The binder covers a patch of 4a-hydroxytetrahydrobiopterin dehydratase from Gammaproteobacteria where a helix, bearing both charged and hydrophobic side chains, lies beside a strand and neighbouring loops. The binder is a nanobody, and it meets this surface mainly through its CDR2 region, with help from CDR1 and CDR3.

Target sequence: MQLPTIHESWRLERNATGLARQFSFESYSQTRRFLDALADLSEREGYYPNLNFNRTQVNVGIEADAKTLGSKEYGFAAQTDTLISDRLVDEGE

Starting nanobody: EVQLVESGGGLVQAGESLRLSCAASGSIDSFWEIGWYRQPPGKQREGVAAIFRGKLKSYAESVKGRFAISKANAKNTVYLQMNSLRPEDTAVYYCKVEYDEEDYWGQGTQVTVSS

A model of the two together, with the target as the first chain:
Amino acid sequence: MQLPTIHESWRLERNATGLARQFSFESYSQTRRFLDALADLSEREGYYPNLNFNRTQVNVGIEADAKTLGSKEYGFAAQTDTLISDRLVDEGE
Amino acid sequence: EVQLVESGGGLVQAGESLRLSCAASGSIDSFWEIGWYRQPPGKQREGVAAIFRGKLKSYAESVKGRFAISKANAKNTVYLQMNSLRPEDTAVYYCKVEYDEEDYWGQGTQVTVSS
Repeated sequence: MQLPTIHESWRLERNATGLARQFSFESYSQTRRFLDALADLSEREGYYPNLNFNRTQVNVGIEADAKTLGSKEYGFAAQTDTLISDRLVDEGE
Repeated sequence: EVQLVESGGGLVQAGESLRLSCAASGSIDSFWEIGWYRQPPGKQREGVAAIFRGKLKSYAESVKGRFAISKANAKNTVYLQMNSLRPEDTAVYYCKVEYDEEDYWGQGTQVTVSS
């Protein structure tokens, strides 16, 4: 089975049992929009990532339930990538 | 208008646990954000843990794995379970709600961790 393509900024953690990516924003308003979109995605998918945050940054962590990353985790990461792709281009990605 | 009443602060030794409570005058799931911020002595207020849109949980990196935010919708209350406390967790802890694009803050409750 082929895993979904994810943005190059996702990093493997904990011996490849997790994926993490930091998202940076110019303002709290942009951060709120991202968090709203992420909440909608999480509700649709039934998956809730680990977060840490400040007013301009959100760190998203995806951890495998079965201790092996699979298509569900990579799929969620890929869908997360689509939430802010235009904003990352604006910041010189 | 949202009213917030915090409780549960106190003095404990390093390694011990505390549970903070925040009773709100409205439904937890109706708030865009409800959570906990803290202000350590001589430092700026910082986010600790929050629930967004009733379901999405967030934690500061420094407390991840030690603190847990939870809610009791029937009581309009959120909790912060703080385990493995360290002296650097010493701060005034504030409950915060964001509703209808307005911020509401509790009075704050002092947590002091001695070692």

Structures and binding effects here are computed, not measured, and may be mistaken. Numbering is sequential along each chain and follows no antibody scheme. Residues belong to the binder unless identified as the target's. Each round alters the working design, the best so far, and is compared with it.

Round 1. R53 in CDR2 forms salt bridges with target D36 and D40 and rests against target A39. Is the R53→P variant worth pursuing for binding?

Prediction: No, it binds far worse, and no reliable pose emerges. Proline removes the charge that complements the acidic helix, and probably also constrains the loop. R53 stays.

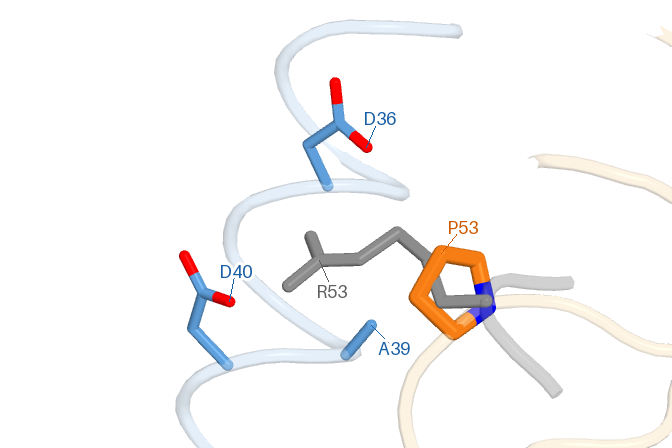
R53→P laid onto the earlier design's pose near target D36, A39 and D40, with the old side chain gray, the new one orange and target residues blue. These views use one predicted model apiece and draw its polar contacts as dashes; a bond that most other predictions lack is treated as absent in the text.

Round 2. E33 in CDR1 only grazes target Y28. Assume E33→L is introduced. Is binding predicted to drop?

Prediction: No, it rises greatly. L33 packs against target F53, and an aromatic ring likely suits leucine better than a carboxylate that prefers water. Elsewhere, R53 and K57 gain hydrogen bonds to the target backbone, while K55 loses its salt bridge with target E43. E33→L joins the working design.

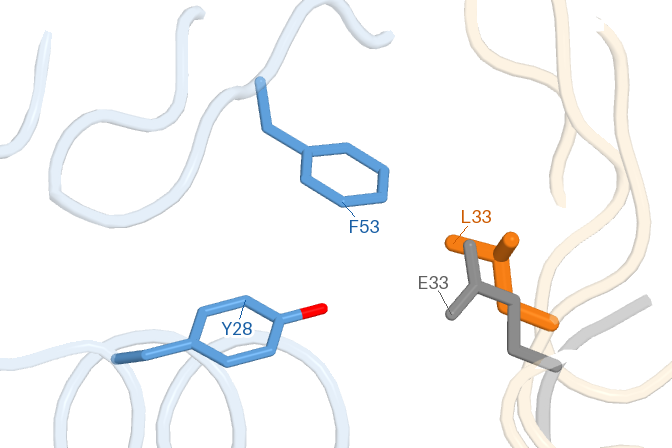
E33→L with target Y28 and F53.

Round 3. In CDR2, F52 lies against target L35, D36 and A39. S58 touches target L51 and F53 and hydrogen-bonds to the backbone of the former. What is the net effect of F52→Y with S58→W?

Prediction: A large loss in binding, with no dependable pose. Tryptophan may be too bulky beside the target strand, but this pair cannot separate the two effects. Neither replacement is kept.

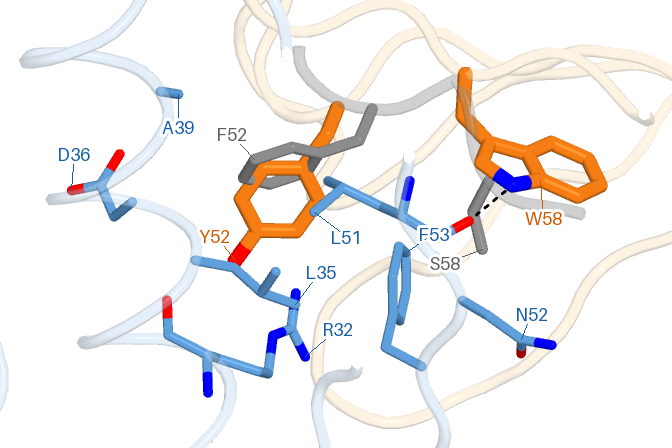
F52→Y and S58→W with target L35, D36, L51 and F53.

Round 4. F52 still meets the target helix, and K57 in CDR2 makes a backbone hydrogen bond with target L51. F52→Y with K57→F: good idea or bad idea for binding?

Prediction: Good idea, modelled affinity rises. Y52 packs against target R32, L35, D36 and F53, and hydrogen-bonds to target D36 and the backbone of target R32. F57 merely brushes target L51. K55 regains its salt bridge, though W32 and R53 lose hydrogen bonds to target D36. The tyrosine's polar contacts may help, but neither replacement is isolated. Both are carried forward, and S58→W now looks the likelier problem in round 3.

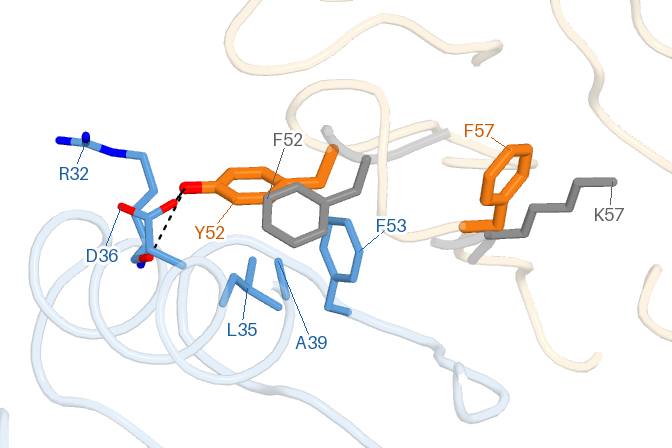
F52→Y and K57→F with target R32, L35, D36 and F53.

Round 5. F57 has only its light contact with target L51, and E101 in CDR3 has no consistent target partner. Is binding lost with F57→R and E101→G?

Prediction: Yes, it declines sharply. R57 skims target P49, N50 and L51, G101 has no steady partner, and Y52 loses its packing on target R32. These small shifts do not explain so large a loss. The pair is dropped.

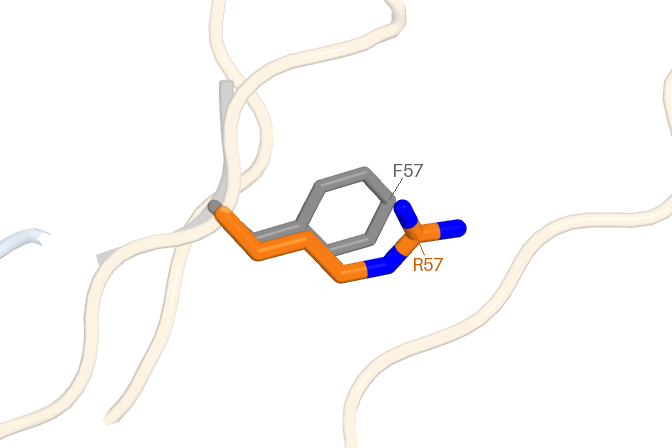
F57→R, with no target residue near enough to draw.

Round 6. L33 packs against target F53, and Y59 in CDR2 pairs its backbone with that of target L51. Should we expect L33→M with Y59→H to leave binding intact, or change it?

Prediction: Change it, much for the worse. H59 preserves the backbone bond, but M33 makes no lasting contact, and Y52, L56 and S58 each lose an interaction. Flexible methionine may sit against the ring less well than leucine, although histidine could share the blame. Neither is kept.

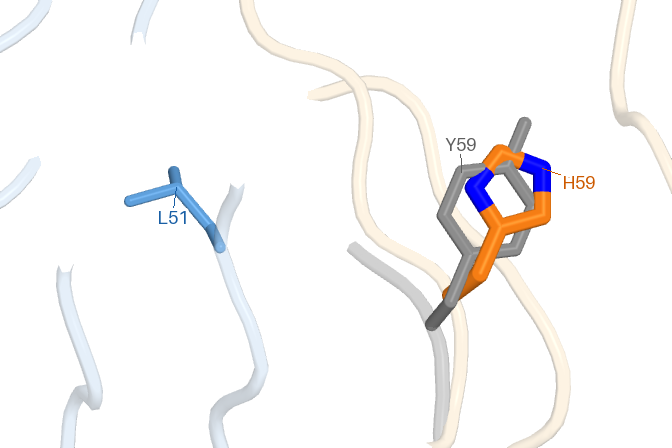
Y59→H with target L51.

Round 7. F57 remains at the fringe of the interface, by target L51. Is F57→R alone worth pursuing?

Prediction: Not for binding, which is about unchanged. R57 grazes the same residue, and S58 loses its packing there. This side chain seems to matter little, so the loss in round 5 probably comes from E101→G or the combination. F57 stays.

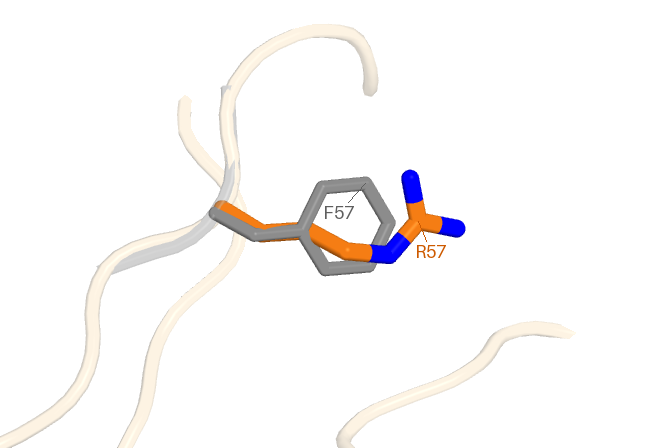
F57→R, with no target residue within drawing range.

Round 8. L33 meets target F53, while R53 forms a salt bridge with target D36. Assume L33→V and R53→Y are introduced. Is binding predicted to drop?

Prediction: Yes, steeply, and the pose becomes uncertain. Valine may be too short to reach the ring, and tyrosine cannot form the salt bridge. Either could account for the loss, and both are discarded.

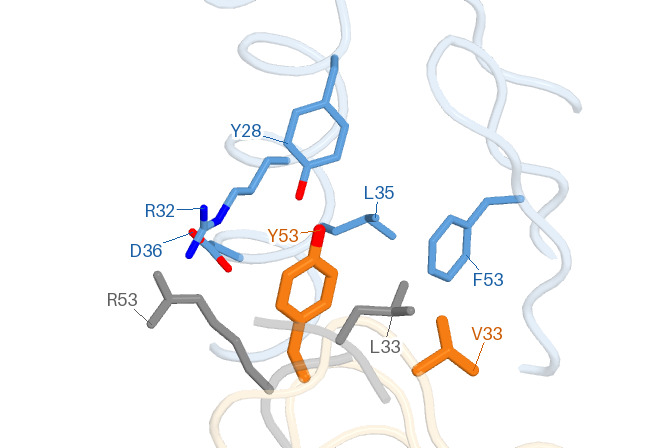
L33→V and R53→Y with target R32, L35, D36 and F53.

Round 9. Y52 packs and hydrogen-bonds along the target helix around L35. S58 touches target L51 and F53, bonding to the latter's backbone. What is the net effect of Y52→R with S58→P?

Prediction: A large net loss, without a trustworthy pose. Arginine would bring charge to a partly hydrophobic spot near target R32, and proline could distort the backbone beside the target strand. The working design stands.

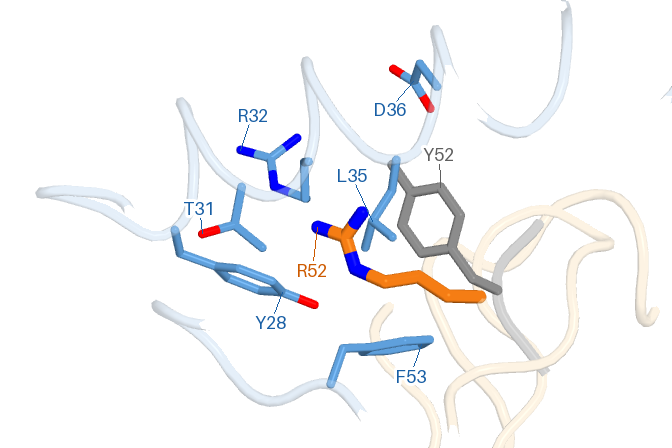
Y52→R laid onto the earlier design's pose near target R32, L35, D36 and F53.

Round 10. S58 lies along the target strand. E98 in CDR3 packs against and hydrogen-bonds to target Y28, and forms a salt bridge with target R55. S58→I with E98→F: good idea or bad idea?

Prediction: Bad idea, binding falls a long way and the model finds no convincing pose. Branched isoleucine may crowd the strand, while phenylalanine cannot supply glutamate's polar contacts. Neither is retained.

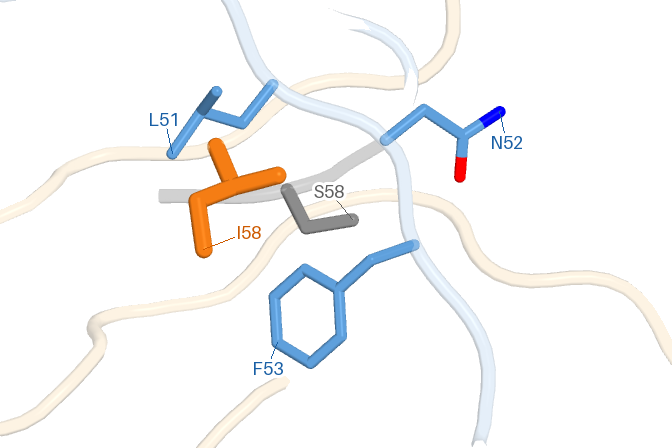
S58→I with target L51, N52 and F53.

Round 11. W32 in CDR1 packs against target R32, and Y59 holds its backbone bond to target L51. Is binding lost with W32→Y and Y59→W?

Prediction: Yes, it declines heavily. Yet Y32 still meets target R32, W59 keeps the bond and adds packing on target N50, and S58 gains a hydrogen bond. The contacts leave this loss unexplained, and the pair is set aside.

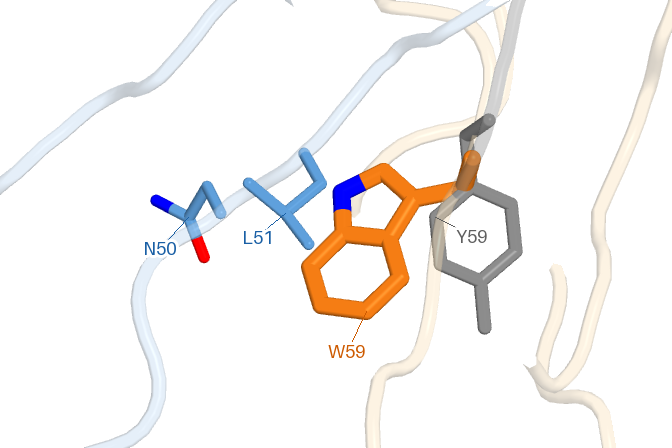
Y59→W with target N50 and L51.

Round 12. S58 sits against target L51 and F53, and D103 in CDR3 forms a salt bridge with target R55. Should we expect S58→N with D103→Y to leave binding intact, or change it?

Prediction: Change it, greatly for the worse. N58 keeps the hydrogen bond to target F53, but its packing shifts from target L51 to N52. Y103 packs against and hydrogen-bonds to target R55. The lost charge pairing or extra bulk at 58 may outweigh these contacts. Both replacements are dropped.

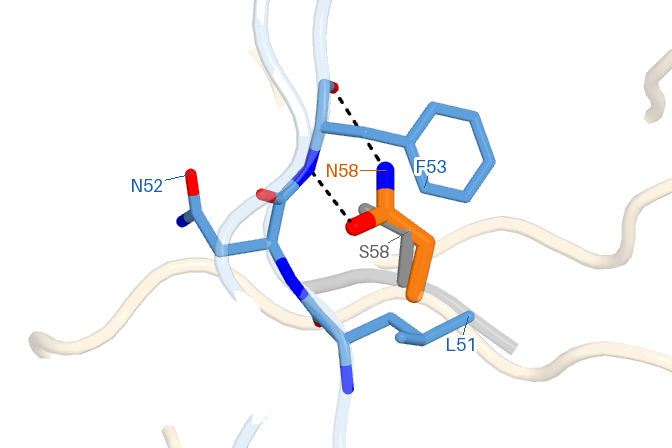
S58→N with target L51, N52 and F53.

Round 13. In CDR2, K55 touches target A39 and forms a salt bridge with target E43. L56 nestles among target L35, L38, A39, Y48 and L51. Is K55→Y with L56→P worth pursuing?

Prediction: No, it binds far worse and has no reliable pose. Proline probably fills leucine's hydrophobic niche poorly and may bend the loop, though the tyrosine's share is unknown. The working design is unchanged.

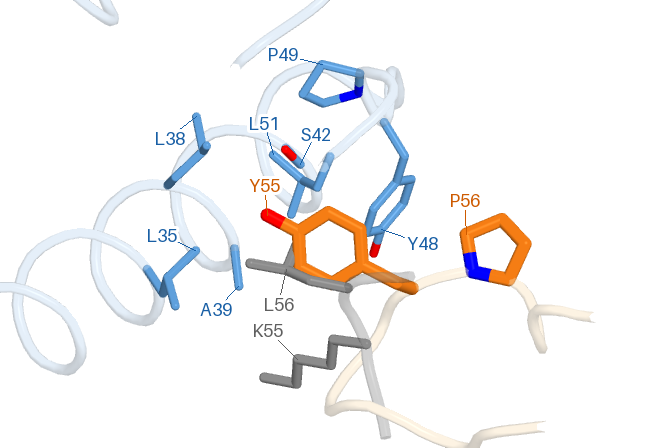
K55→Y and L56→P with target L35, L38, A39, Y48 and L51.

Round 14. Y52 hydrogen-bonds to target R32 and D36 and packs against target L35 and F53, while K55 pairs with target E43. Assume Y52→I and K55→I are introduced. Is binding predicted to drop?

Prediction: No, it rises. I52 keeps the packing on target L35 and F53, and I55 lies against target A39, E43 and Y48. W32 and R53 recover their hydrogen bonds to target D36, although L56 and S58 lose some contacts. A smaller residue at 52 may give W32 room, and hydrophobic packing may compensate for the salt bridge at 55. The credit belongs to the pair, and both are carried forward.

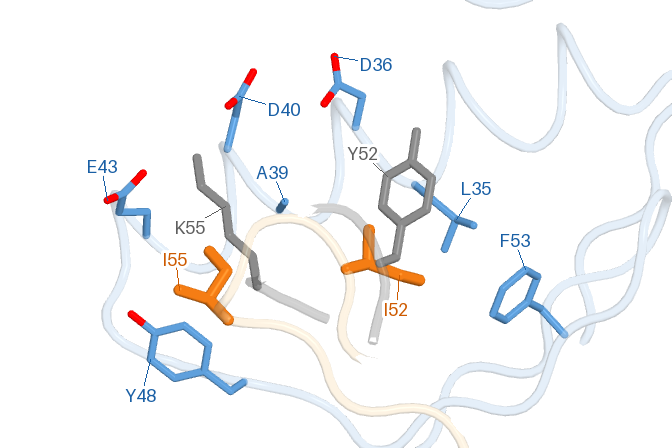
Y52→I and K55→I with target L35, A39, E43, Y48 and F53.

Round 15. S58 packs against target L51 and F53. E98 hydrogen-bonds to target Y28 and now forms its salt bridge with target R32. What is the net effect of S58→F with E98→V?

Prediction: A large loss in binding. F58 adds contact with target N52, but V98 hardly reaches target Y28 and has neither polar interaction. Losing the acid and crowding the strand are both plausible causes. Neither replacement is kept.

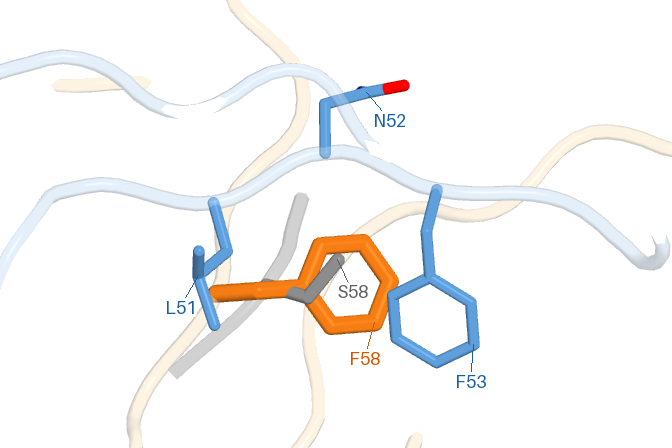
S58→F with target L51, N52 and F53.

Round 16. S58 still rests on target L51 and F53. S58→K alone: good idea or bad idea?

Prediction: Bad idea, modelled binding drops sharply. K58 packs against target F53 and bonds to its backbone, but leaves target L51. I52 loses target L35, and Y59 loses a hydrogen bond to target N52. This single replacement, with the earlier pairs, suggests that the close fit here needs a small residue. S58 stays.

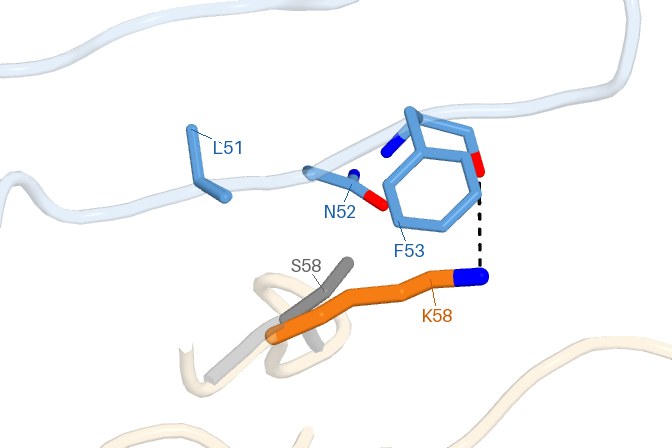
S58→K with target L51, N52 and F53.

Round 17. L33 and I52 both touch target F53, and I52 also meets target L35. Is binding lost with L33→W and I52→W?

Prediction: Yes, it declines. W33 spreads over target Y28, F53 and N54, while W52 covers target R32, L35, D36 and F53 and hydrogen-bonds to that aspartate. However, W32 and R53 lose hydrogen bonds to target D36, as they did with Y52. The large rings may displace useful neighbours, and they are not retained.

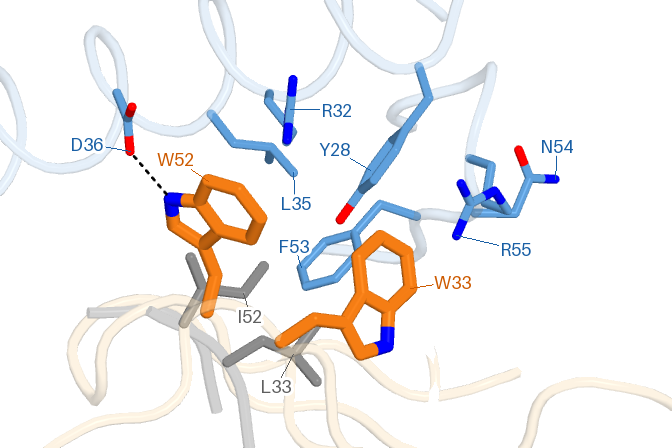
L33→W and I52→W with target Y28, L35, D36 and F53.

Round 18. W32 packs against target R32, L35 and D36 and hydrogen-bonds to the last, while F57 skims target P49 and L51. Should we expect W32→R with F57→G to leave binding intact, or change it?

Prediction: Change it, much for the worse. The new arginine forms a salt bridge with target D36, but loses target L35 and sits close to positively charged target R32. G57 remains peripheral, and I55 loses target Y48. Charge repulsion, lost packing or a more flexible backbone could each contribute. The pair is dropped.

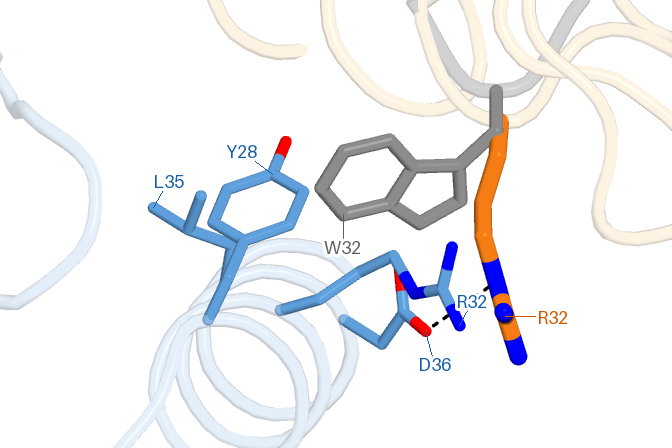
W32→R with target Y28, R32, L35 and D36.

The best design overall comes from round 14 and differs from the start by E33→L, F52→I, K55→I and K57→F. It is predicted to bind far better than the start, and its interface is modelled with confidence.

Final nanobody: EVQLVESGGGLVQAGESLRLSCAASGSIDSFWLIGWYRQPPGKQREGVAAIIRGILFSYAESVKGRFAISKANAKNTVYLQMNSLRPEDTAVYYCKVEYDEEDYWGQGTQVTVSS

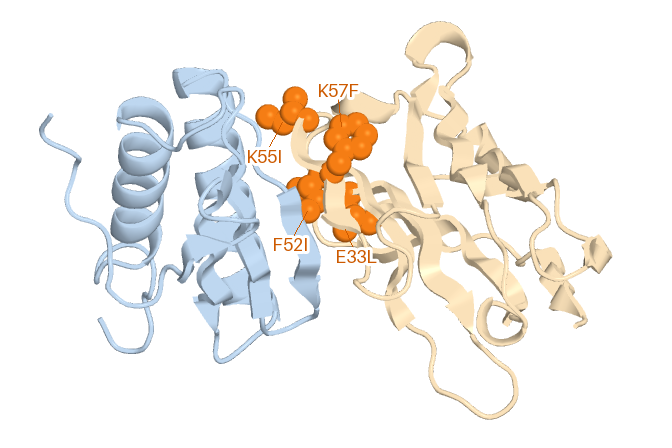
The whole final complex, with the target pale blue, the binder pale orange and side chains that differ from the start as orange spheres.

The predictions favor medium-sized hydrophobic side chains against this target's nonpolar patches: L33 on target F53, I52 on target L35 and F53, I55 by target A39 and Y48, and L56 among target L38, A39 and L51. Only leucine at 33 shows a predicted gain on its own. Around this core, they favor W32 against the helix, a positive R53 facing target D36 and D40, and an acidic E98 by target Y28 and R32. Along the target strand, they favor a small serine at 58 and the backbone pairing of Y59 with target L51, while 57 accepts phenylalanine or arginine.

The predictions argue against proline in this stretch of CDR2, larger residues at 58, tryptophans at both 33 and 52, and removing the CDR3 acids, though most of this evidence comes from paired replacements. Extra contacts are no guarantee of better predicted binding, especially when they cost a neighbouring residue its own.